Substitutions in a minibinder against a Brochothrix OsmC family peroxiredoxin

The target is an OsmC family peroxiredoxin from Brochothrix: MIELLPGKDGLEIALPEGKMVLKRDLGYSPVELTVVAVSACATYVLESILDKQHVTYEILKTTMTYERNEEKRANPIKSIDIIFEIRADESAHAKIQKATRLIAGNCPVIQTLDEDVEVIEEIVFVD

The starting minibinder is: GNAAEDEREVLRLMILGVRLAIHRGYSPEEAAVEVEEAARETGNPRVFRAARRSFYELFDLPQ

Predicted starting complex, target first:
């Protein structure tokens, strides 16, 4: 069971230590949390595939940007761009790239989104 | 079917195989058997060859 509680500055969700106010600049807004949830799900799916490939890898950072659809009254999310910064041997890069196309179909959070929402996954290999 | 339809069917089969491997406890080799079986059921030899090749390449399966 997950609970949101009213607080002085907005809705709050409890954490193991402390809490997060679900408002931009104090914590994360509902739209920001949706983008984070999508990106975390995509990262975990990618890790699952790479583990099954028996690739030695390290995902150093997942960054995300998004756009809202200003043509609709509620301004829903239109697109999410996810960038994985990955350290891995050059011999594994092609195999890792192939895995990215299989993330969305195996990510329940992405599959929950309206099909018109574009989610793009990209990899930047780092040394 | 046309090339776009073949590509969508190959992607569907690849997604199936990855789901078996990452969520259902299959080894990549076991998942490949299921992908091949499903690919045969399409009745499309181009889809079968492409799905098998793509899945084998994804997991470096011996050929």
């Amino acid at each position: 069971m997950i609970e949101l509680l009213p607080g002085k500055d907005g809705l709050e969700i409890a954490l193991p230590e402390g809490k997060m106010v679900l408002k931009r600049d104090l914590g994360y807004s509902p739209v920001e949390l949706t983008v984070v949830a999508v990106s975390a799900c995509a990262t975990y799916v990618l890790e699952s595939i790479l583990d099954k490939q028996h690739v030695t890898y390290e995902i150093l950072k997942t960054t995300m940007t998004y756009e809202r659809n200003e043509e609709k009254r509620a301004n829903p999310i239109k697109s999410i761009d996810i960038i994985f910064e990955i350290r891995a041997d050059e011999s594994a890069h092609a195999k890792i790239q192939k895995a990215t196309r299989l993330i969305a179909g195996n990510c329940p959070v992405i599959q929950t989104l309206d099909e018109d929402v574009e989610v793009i996954e990209e990899i930047v290999f780092v040394d | 079917g046309n090339a776009a339809e073949d590509e969508r069917e190959v992607l569907r089969l690849m997604i199936l195989g990855v789901r078996l491997a990452i969520h259902r406890g299959y080894s990549p080799e076991e998942a490949a058997v299921e992908v091949e079986e499903a690919a045969r059921e399409t009745g499309n030899p181009r889809v079968f060859r492409a799905a098998r090749r793509s899945f084998y390449e994804l997991f470096d399966l011996p050929q």

All structures and binding changes here come from a model that assesses predicted interfaces, and none is measured.

The first mutant is S54D, in the binder's third helix, where Ser54 has no lasting contact with the target. The model predicts better binding, and this becomes the template. Asp54 forms a salt bridge with target Arg101, probably because its carboxylate offers a complementary charge that serine lacks.

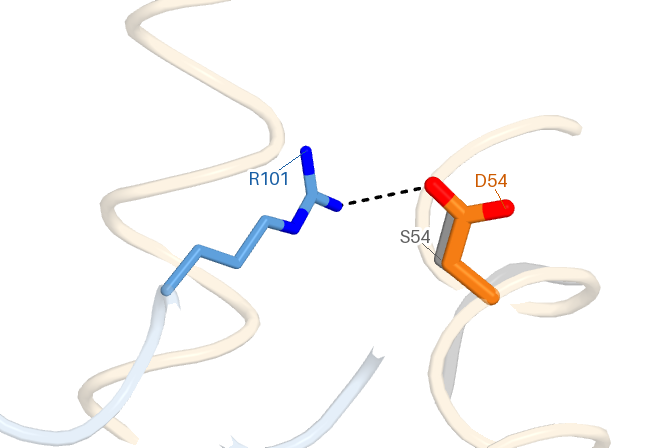
S54D beside target Arg101, with the old side chain gray, the new one orange and target residues blue. Here and below, any dashes link polar atoms that lie close in one sampled model; the text follows the consensus of the predictions, so the two can differ.

M14F changes a first-helix methionine that rests against target Leu102. Predicted affinity falls sharply, and the model cannot place the binder reliably. A rigid ring may not fit where flexible methionine does.

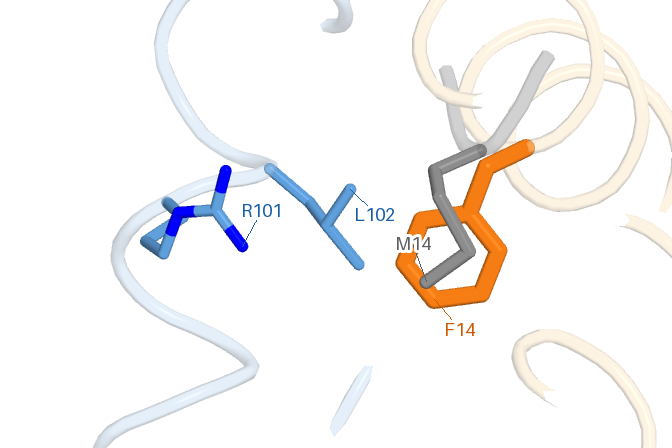
M14F with target Arg101 and Leu102.

In I15P/L58N, the original Ile15 lies against target Gly105, while third-helix Leu58 contacts target Lys98, Ala99 and Leu102 and makes a backbone hydrogen bond to target Gln53. The mutant is expected to bind far less tightly than the template. No dependable pose emerges. Proline could disrupt the first helix, and asparagine is a poor stand-in for a hydrophobic contact.

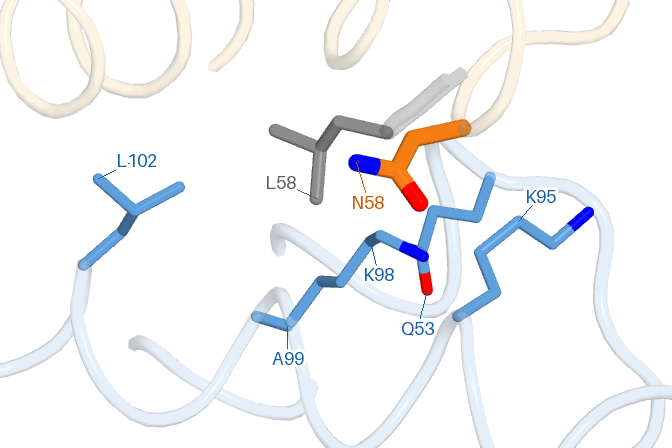
L58N laid onto the earlier pose, with target Gln53, Lys98, Ala99 and Leu102.

V18Y/D54F/L58Q changes Leu58, the salt-bridging Asp54, and first-helix Val18, which nestles among target Ile49, Leu102 and Asn106. In the model, binding is much worse. The pose is uncertain, and crowding at 18, lost charge at 54 and added polarity at 58 could each contribute.

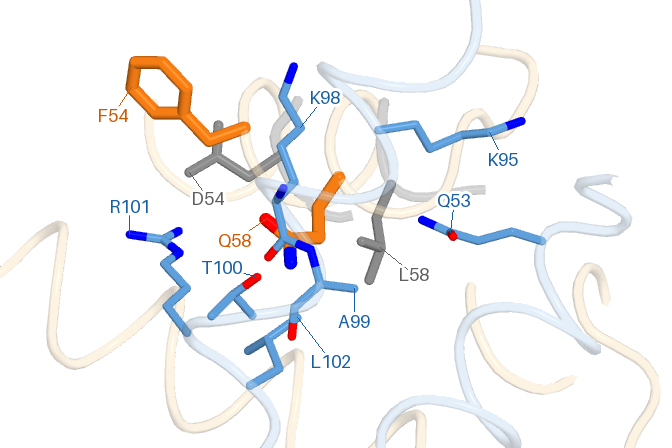
L58Q and D54F laid onto the earlier pose, near target Gln53, Lys98, Arg101 and Leu102.

R19S shortens a first-helix residue whose backbone hydrogen-bonds to target Asn106. Computed affinity is essentially unchanged, so the template stays. Ser19 keeps the bond, and binder Ile22 gains contact with that asparagine. The arginine side chain seems dispensable.

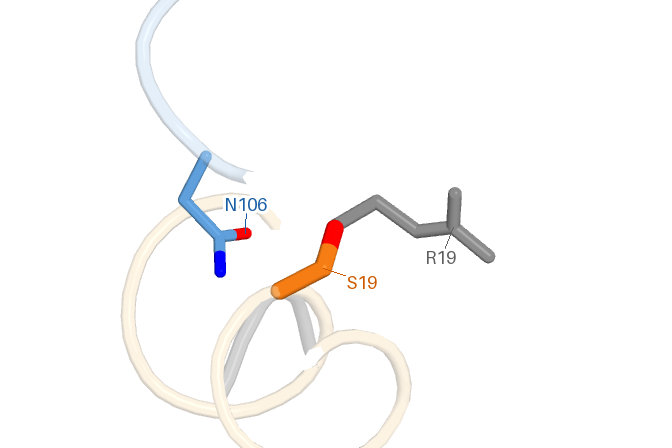
R19S with target Asn106.

A21V/I22R/P28L alters Ala21, backbone-bonded to target Lys52, Ile22, which lies against target Ser48 and Ile49, and second-helix Pro28, which only grazes that lysine. Predicted binding is far weaker, with no reliable placement. Arginine on a partly hydrophobic patch beside a lysine is a plausible cause, though the other substitutions may matter too.

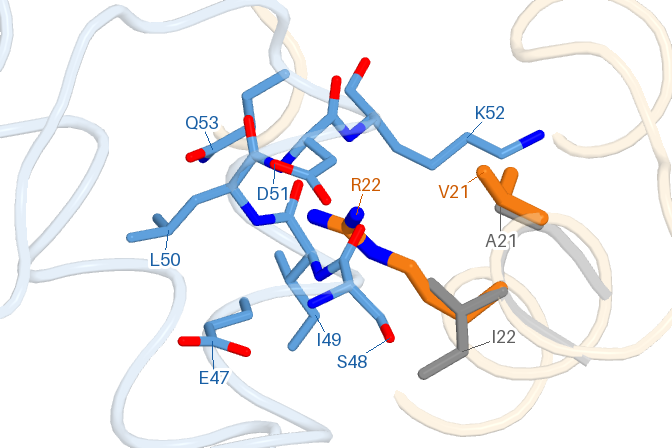
I22R and A21V laid onto the earlier pose, near target Ser48, Ile49 and Lys52.

L16F/R19S combines the serine at 19 with a substitution at first-helix Leu16, which makes no persistent target contact. The model favors this mutant, and both substitutions enter the template. Ser19 and Ile22 engage target Asn106 as they did with R19S alone, and Phe16 stays off the target. Since R19S alone was neutral, the gain points to Phe16, alone or with Ser19, perhaps through packing within the binder.

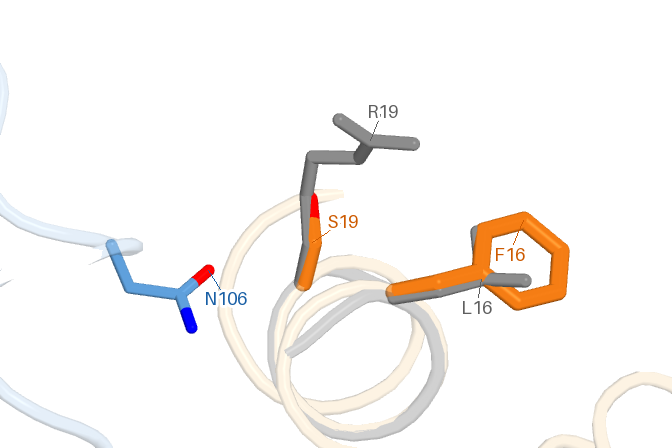
R19S and L16F, with target Asn106.

A21S/F59Y adds hydroxyls to Ala21, with its backbone bond to target Lys52, and to third-helix Phe59, which lies against target Lys52 and Gln53. The prediction is a large loss of affinity. Both positions keep their contacts, and Ser21 adds a hydrogen bond to the lysine, but binder Ile22, Leu58 and Asp60 lose packing with target Ile49, Lys98 and Lys95, respectively. The extra atoms may shift how the binder sits.

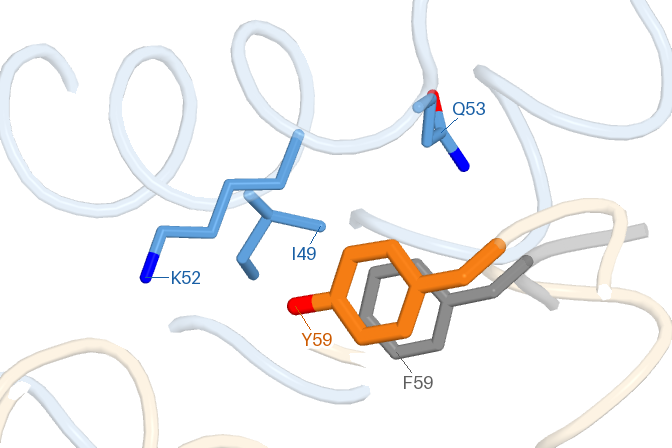
F59Y with target Ile49, Lys52 and Gln53.

H23Y/R24D changes His23, which hydrogen-bonds to the backbone of target Asn106, and loop residue Arg24, which has no regular partner on the target. The mutant is expected to bind about as tightly as the template and is not kept. Tyr23 preserves the bond and adds packing on the asparagine, while Asp24 stays clear. Binder Ile15 loses its backbone bond to the same asparagine, possibly offsetting the added contact.

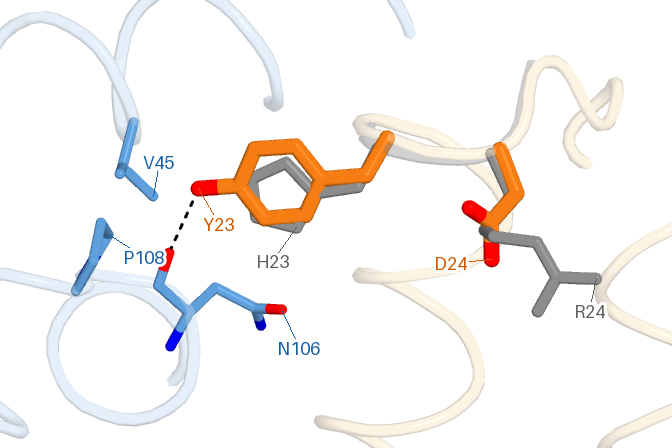
H23Y and R24D, with target Val45, Asn106 and Pro108.

L11E/L58D puts acids in place of first-helix Leu11, which leans on target Arg101, and Leu58, which sits against target Lys98 and Leu102. Modelled binding is worse. Asp58 gains a salt bridge to the lysine and a backbone bond to target Lys95, but Glu11 only brushes the arginine, and binder Val18 and Asp60 lose packing too. The new charge pair apparently cannot repay the lost nonpolar contact.

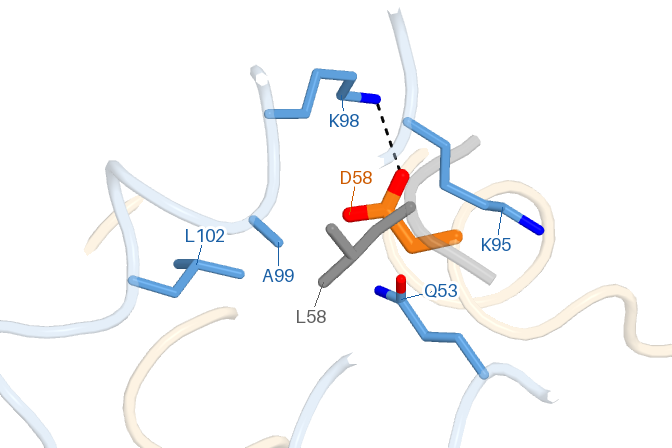
L58D with target Gln53, Lys95, Lys98 and Leu102.

L11T/S19L again replaces the leucine on target Arg101, along with the serine backbone-bonded to target Asn106. Computed affinity drops steeply. Leu19 retains the bond, whereas Thr11 loses steady contact with the target. Threonine may be too short to reach the arginine, although a penalty from Leu19 cannot be excluded.

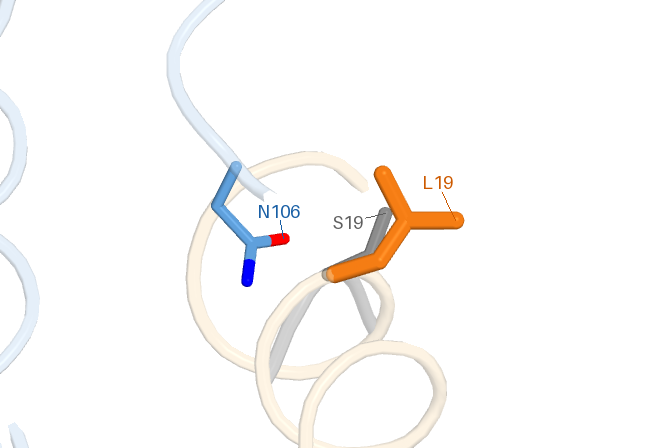
S19L with target Asn106.

Y26A trims a loop tyrosine whose backbone hydrogen-bonds to target Lys52. The mutant is predicted to bind far less tightly, and its position on the target becomes uncertain. Alanine could make the same backbone bond, so the ring may be needed to hold the loop in shape.

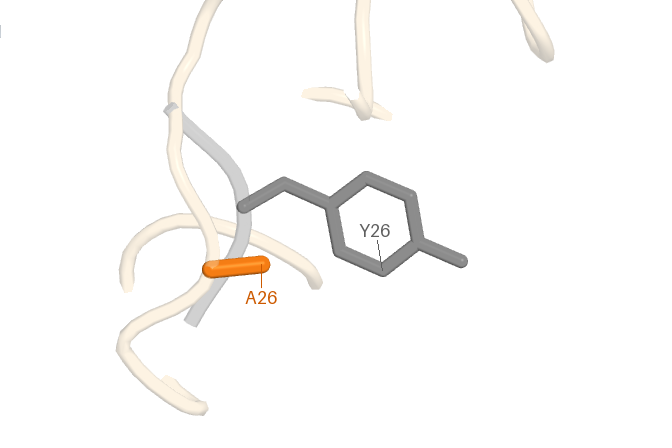
Y26A laid onto the earlier pose, with no target residue near enough to draw.

F59K/D60Y replaces the ring against target Lys52 and Gln53 and the following loop aspartate, which forms a salt bridge with target Lys95. In the model, binding is much worse, and no trustworthy pose is found. Adding a positive charge while removing a negative one probably suits this lysine-rich surface poorly.

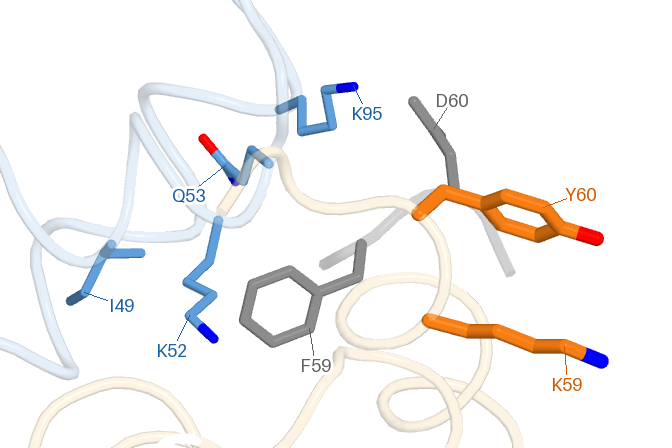
F59K and D60Y laid onto the earlier pose, with target Lys52, Gln53 and Lys95.

E57D shortens a third-helix acid that only skims target Lys95 and Lys98. Predicted affinity is about the same, and the template keeps Glu57. Asp57 makes equally light contact, suggesting that either acid serves at this edge.

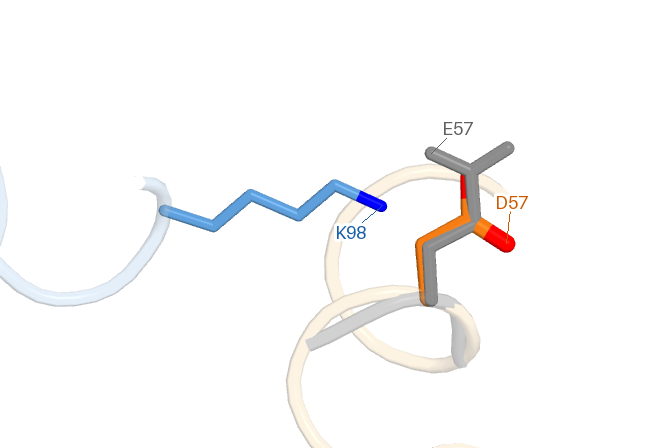
E57D with target Lys98.

I15T/L58F changes the isoleucine on target Gly105 and Asn106 and the leucine on target Lys98 and Leu102. The model expects weaker binding. Thr15 keeps its contacts, and Phe58 additionally packs against target Ile49, Gln53 and Ala99. However, binder Val18 loses target Leu102 and Asn106, and binder Asp60 loses packing with target Lys95. The larger ring may wedge its neighbors away, though the threonine could also cost something.

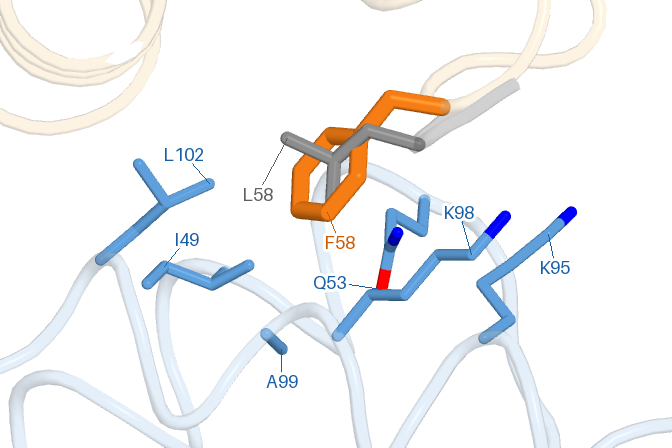
L58F with target Ile49, Gln53, Lys98, Ala99 and Leu102.

I15L/V18R/F59M alters three hydrophobic contacts: Ile15 on target Gly105, Val18 among target Ile49, Leu102 and Asn106, and Phe59 on target Lys52 and Gln53. Modelled binding is far worse, and the binder has no convincing placement. A long, charged arginine in valine's snug site is the likeliest culprit, but it is not tested alone.

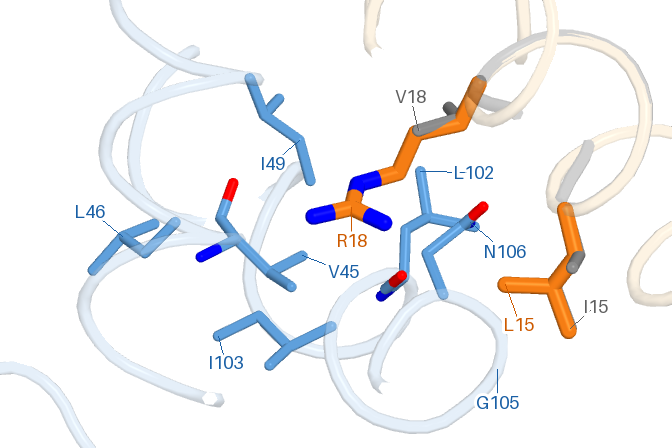
I15L and V18R laid onto the earlier pose, near target Ile49, Leu102, Gly105 and Asn106.

M14F/S19A changes the methionine on target Leu102 and the serine backbone-bonded to target Asn106. Computed affinity falls heavily, again without a reliable pose. M14F did the same by itself, so the ring is probably sufficient to explain this.

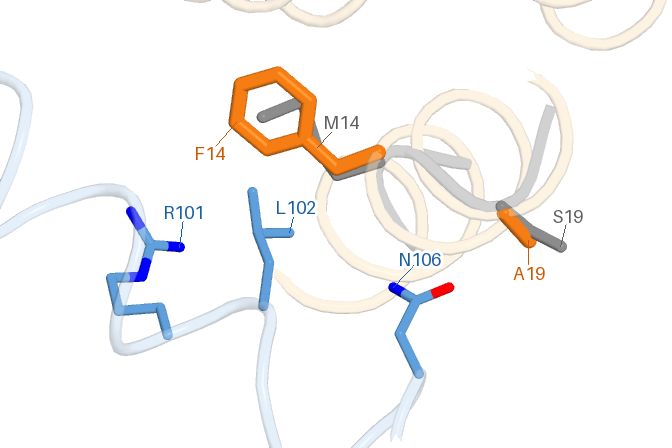
M14F and S19A, with target Arg101, Leu102 and Asn106.

G1S/N2T/F55W changes the two N-terminal residues and third-helix Phe55, none of which contacts the target consistently. The mutant is predicted to bind more tightly and becomes the template. The new residues also stay off the target, and binder His23 loses its hydrogen bond to target Asn106, so the contacts do not explain the gain. An effect on the binder's own fold is possible.

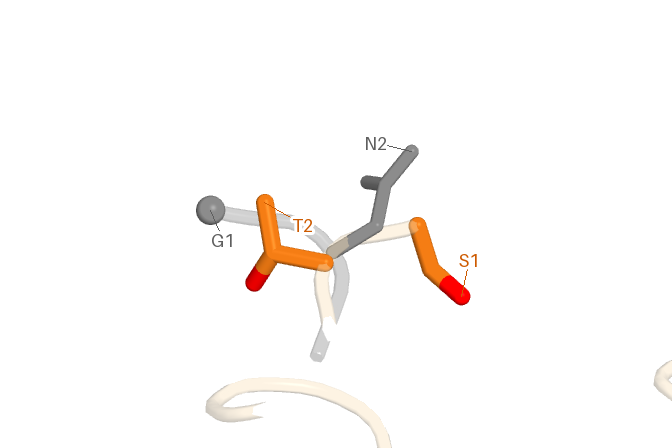
G1S and N2T, with the old binder laid onto the new pose and no target residue near enough to draw.

H23Y/D54A changes His23, now only grazing target Asn106, and Asp54, paired with target Arg101. The model finds binding no better or worse, and the template stays. Tyr23 packs against the asparagine and hydrogen-bonds to its backbone, while Ala54 loses the arginine and binder Glu57 loses a salt bridge to target Lys98. Either gains and losses cancel, or these charge pairs matter less in this template.

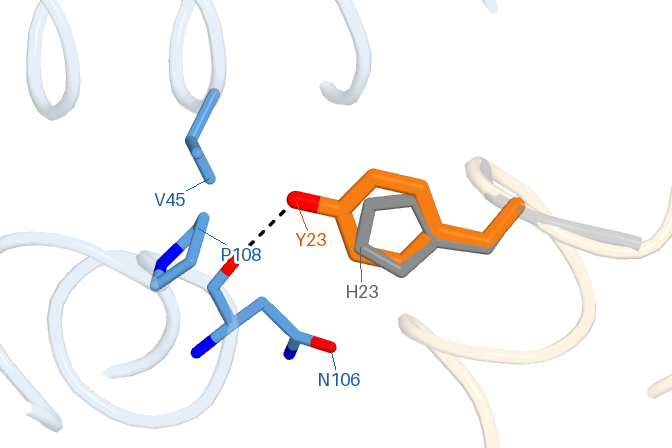
H23Y with target Val45, Asn106 and Pro108.

The best design carries G1S/N2T/L16F/R19S/S54D/F55W. It is predicted to bind far better than the start, with a confidently modelled interface.

Its sequence is: STAAEDEREVLRLMIFGVSLAIHRGYSPEEAAVEVEEAARETGNPRVFRAARRDWYELFDLPQ

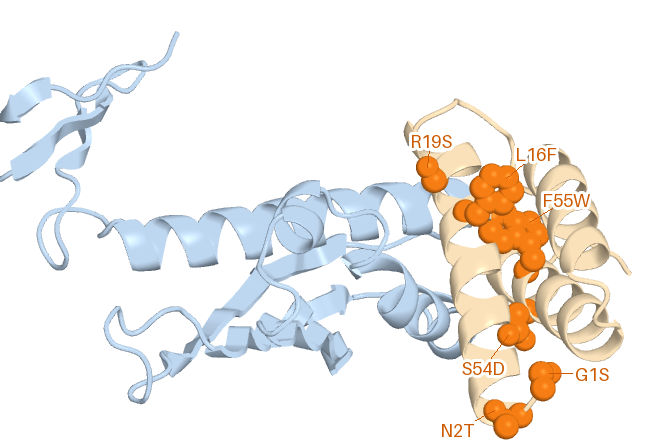
The final complex, with the target pale blue, the binder pale orange and side chains that differ from the start as orange spheres.

The predictions favor a closely fitted hydrophobic patch over target Ile49, Leu102 and Gly105, made by binder Met14, Ile15, Val18, Ile22 and Leu58. On its flanks, they favor the binder's Leu11 against target Arg101 and Phe59 against target Lys52 and Gln53. Aliphatic side chains of the existing size seem best in the center, although only Met14 is tested singly there. Binder positions 15, 19, 21, 26 and 58 supply backbone hydrogen bonds, with arginine or serine acceptable at 19 and tyrosine much preferred to alanine at 26.

Around the rim, the model favors acids at binder positions 54, 57 and 60, facing target Arg101, Lys98 and Lys95, though Asp54 can be given up alongside H23Y. Larger aromatics at 16 and 55 accompany predicted gains without touching the target. The predictions argue against new rings, charges or polar groups in the hydrophobic patch, proline within the first helix, and extra contacts that come at the expense of neighboring packing.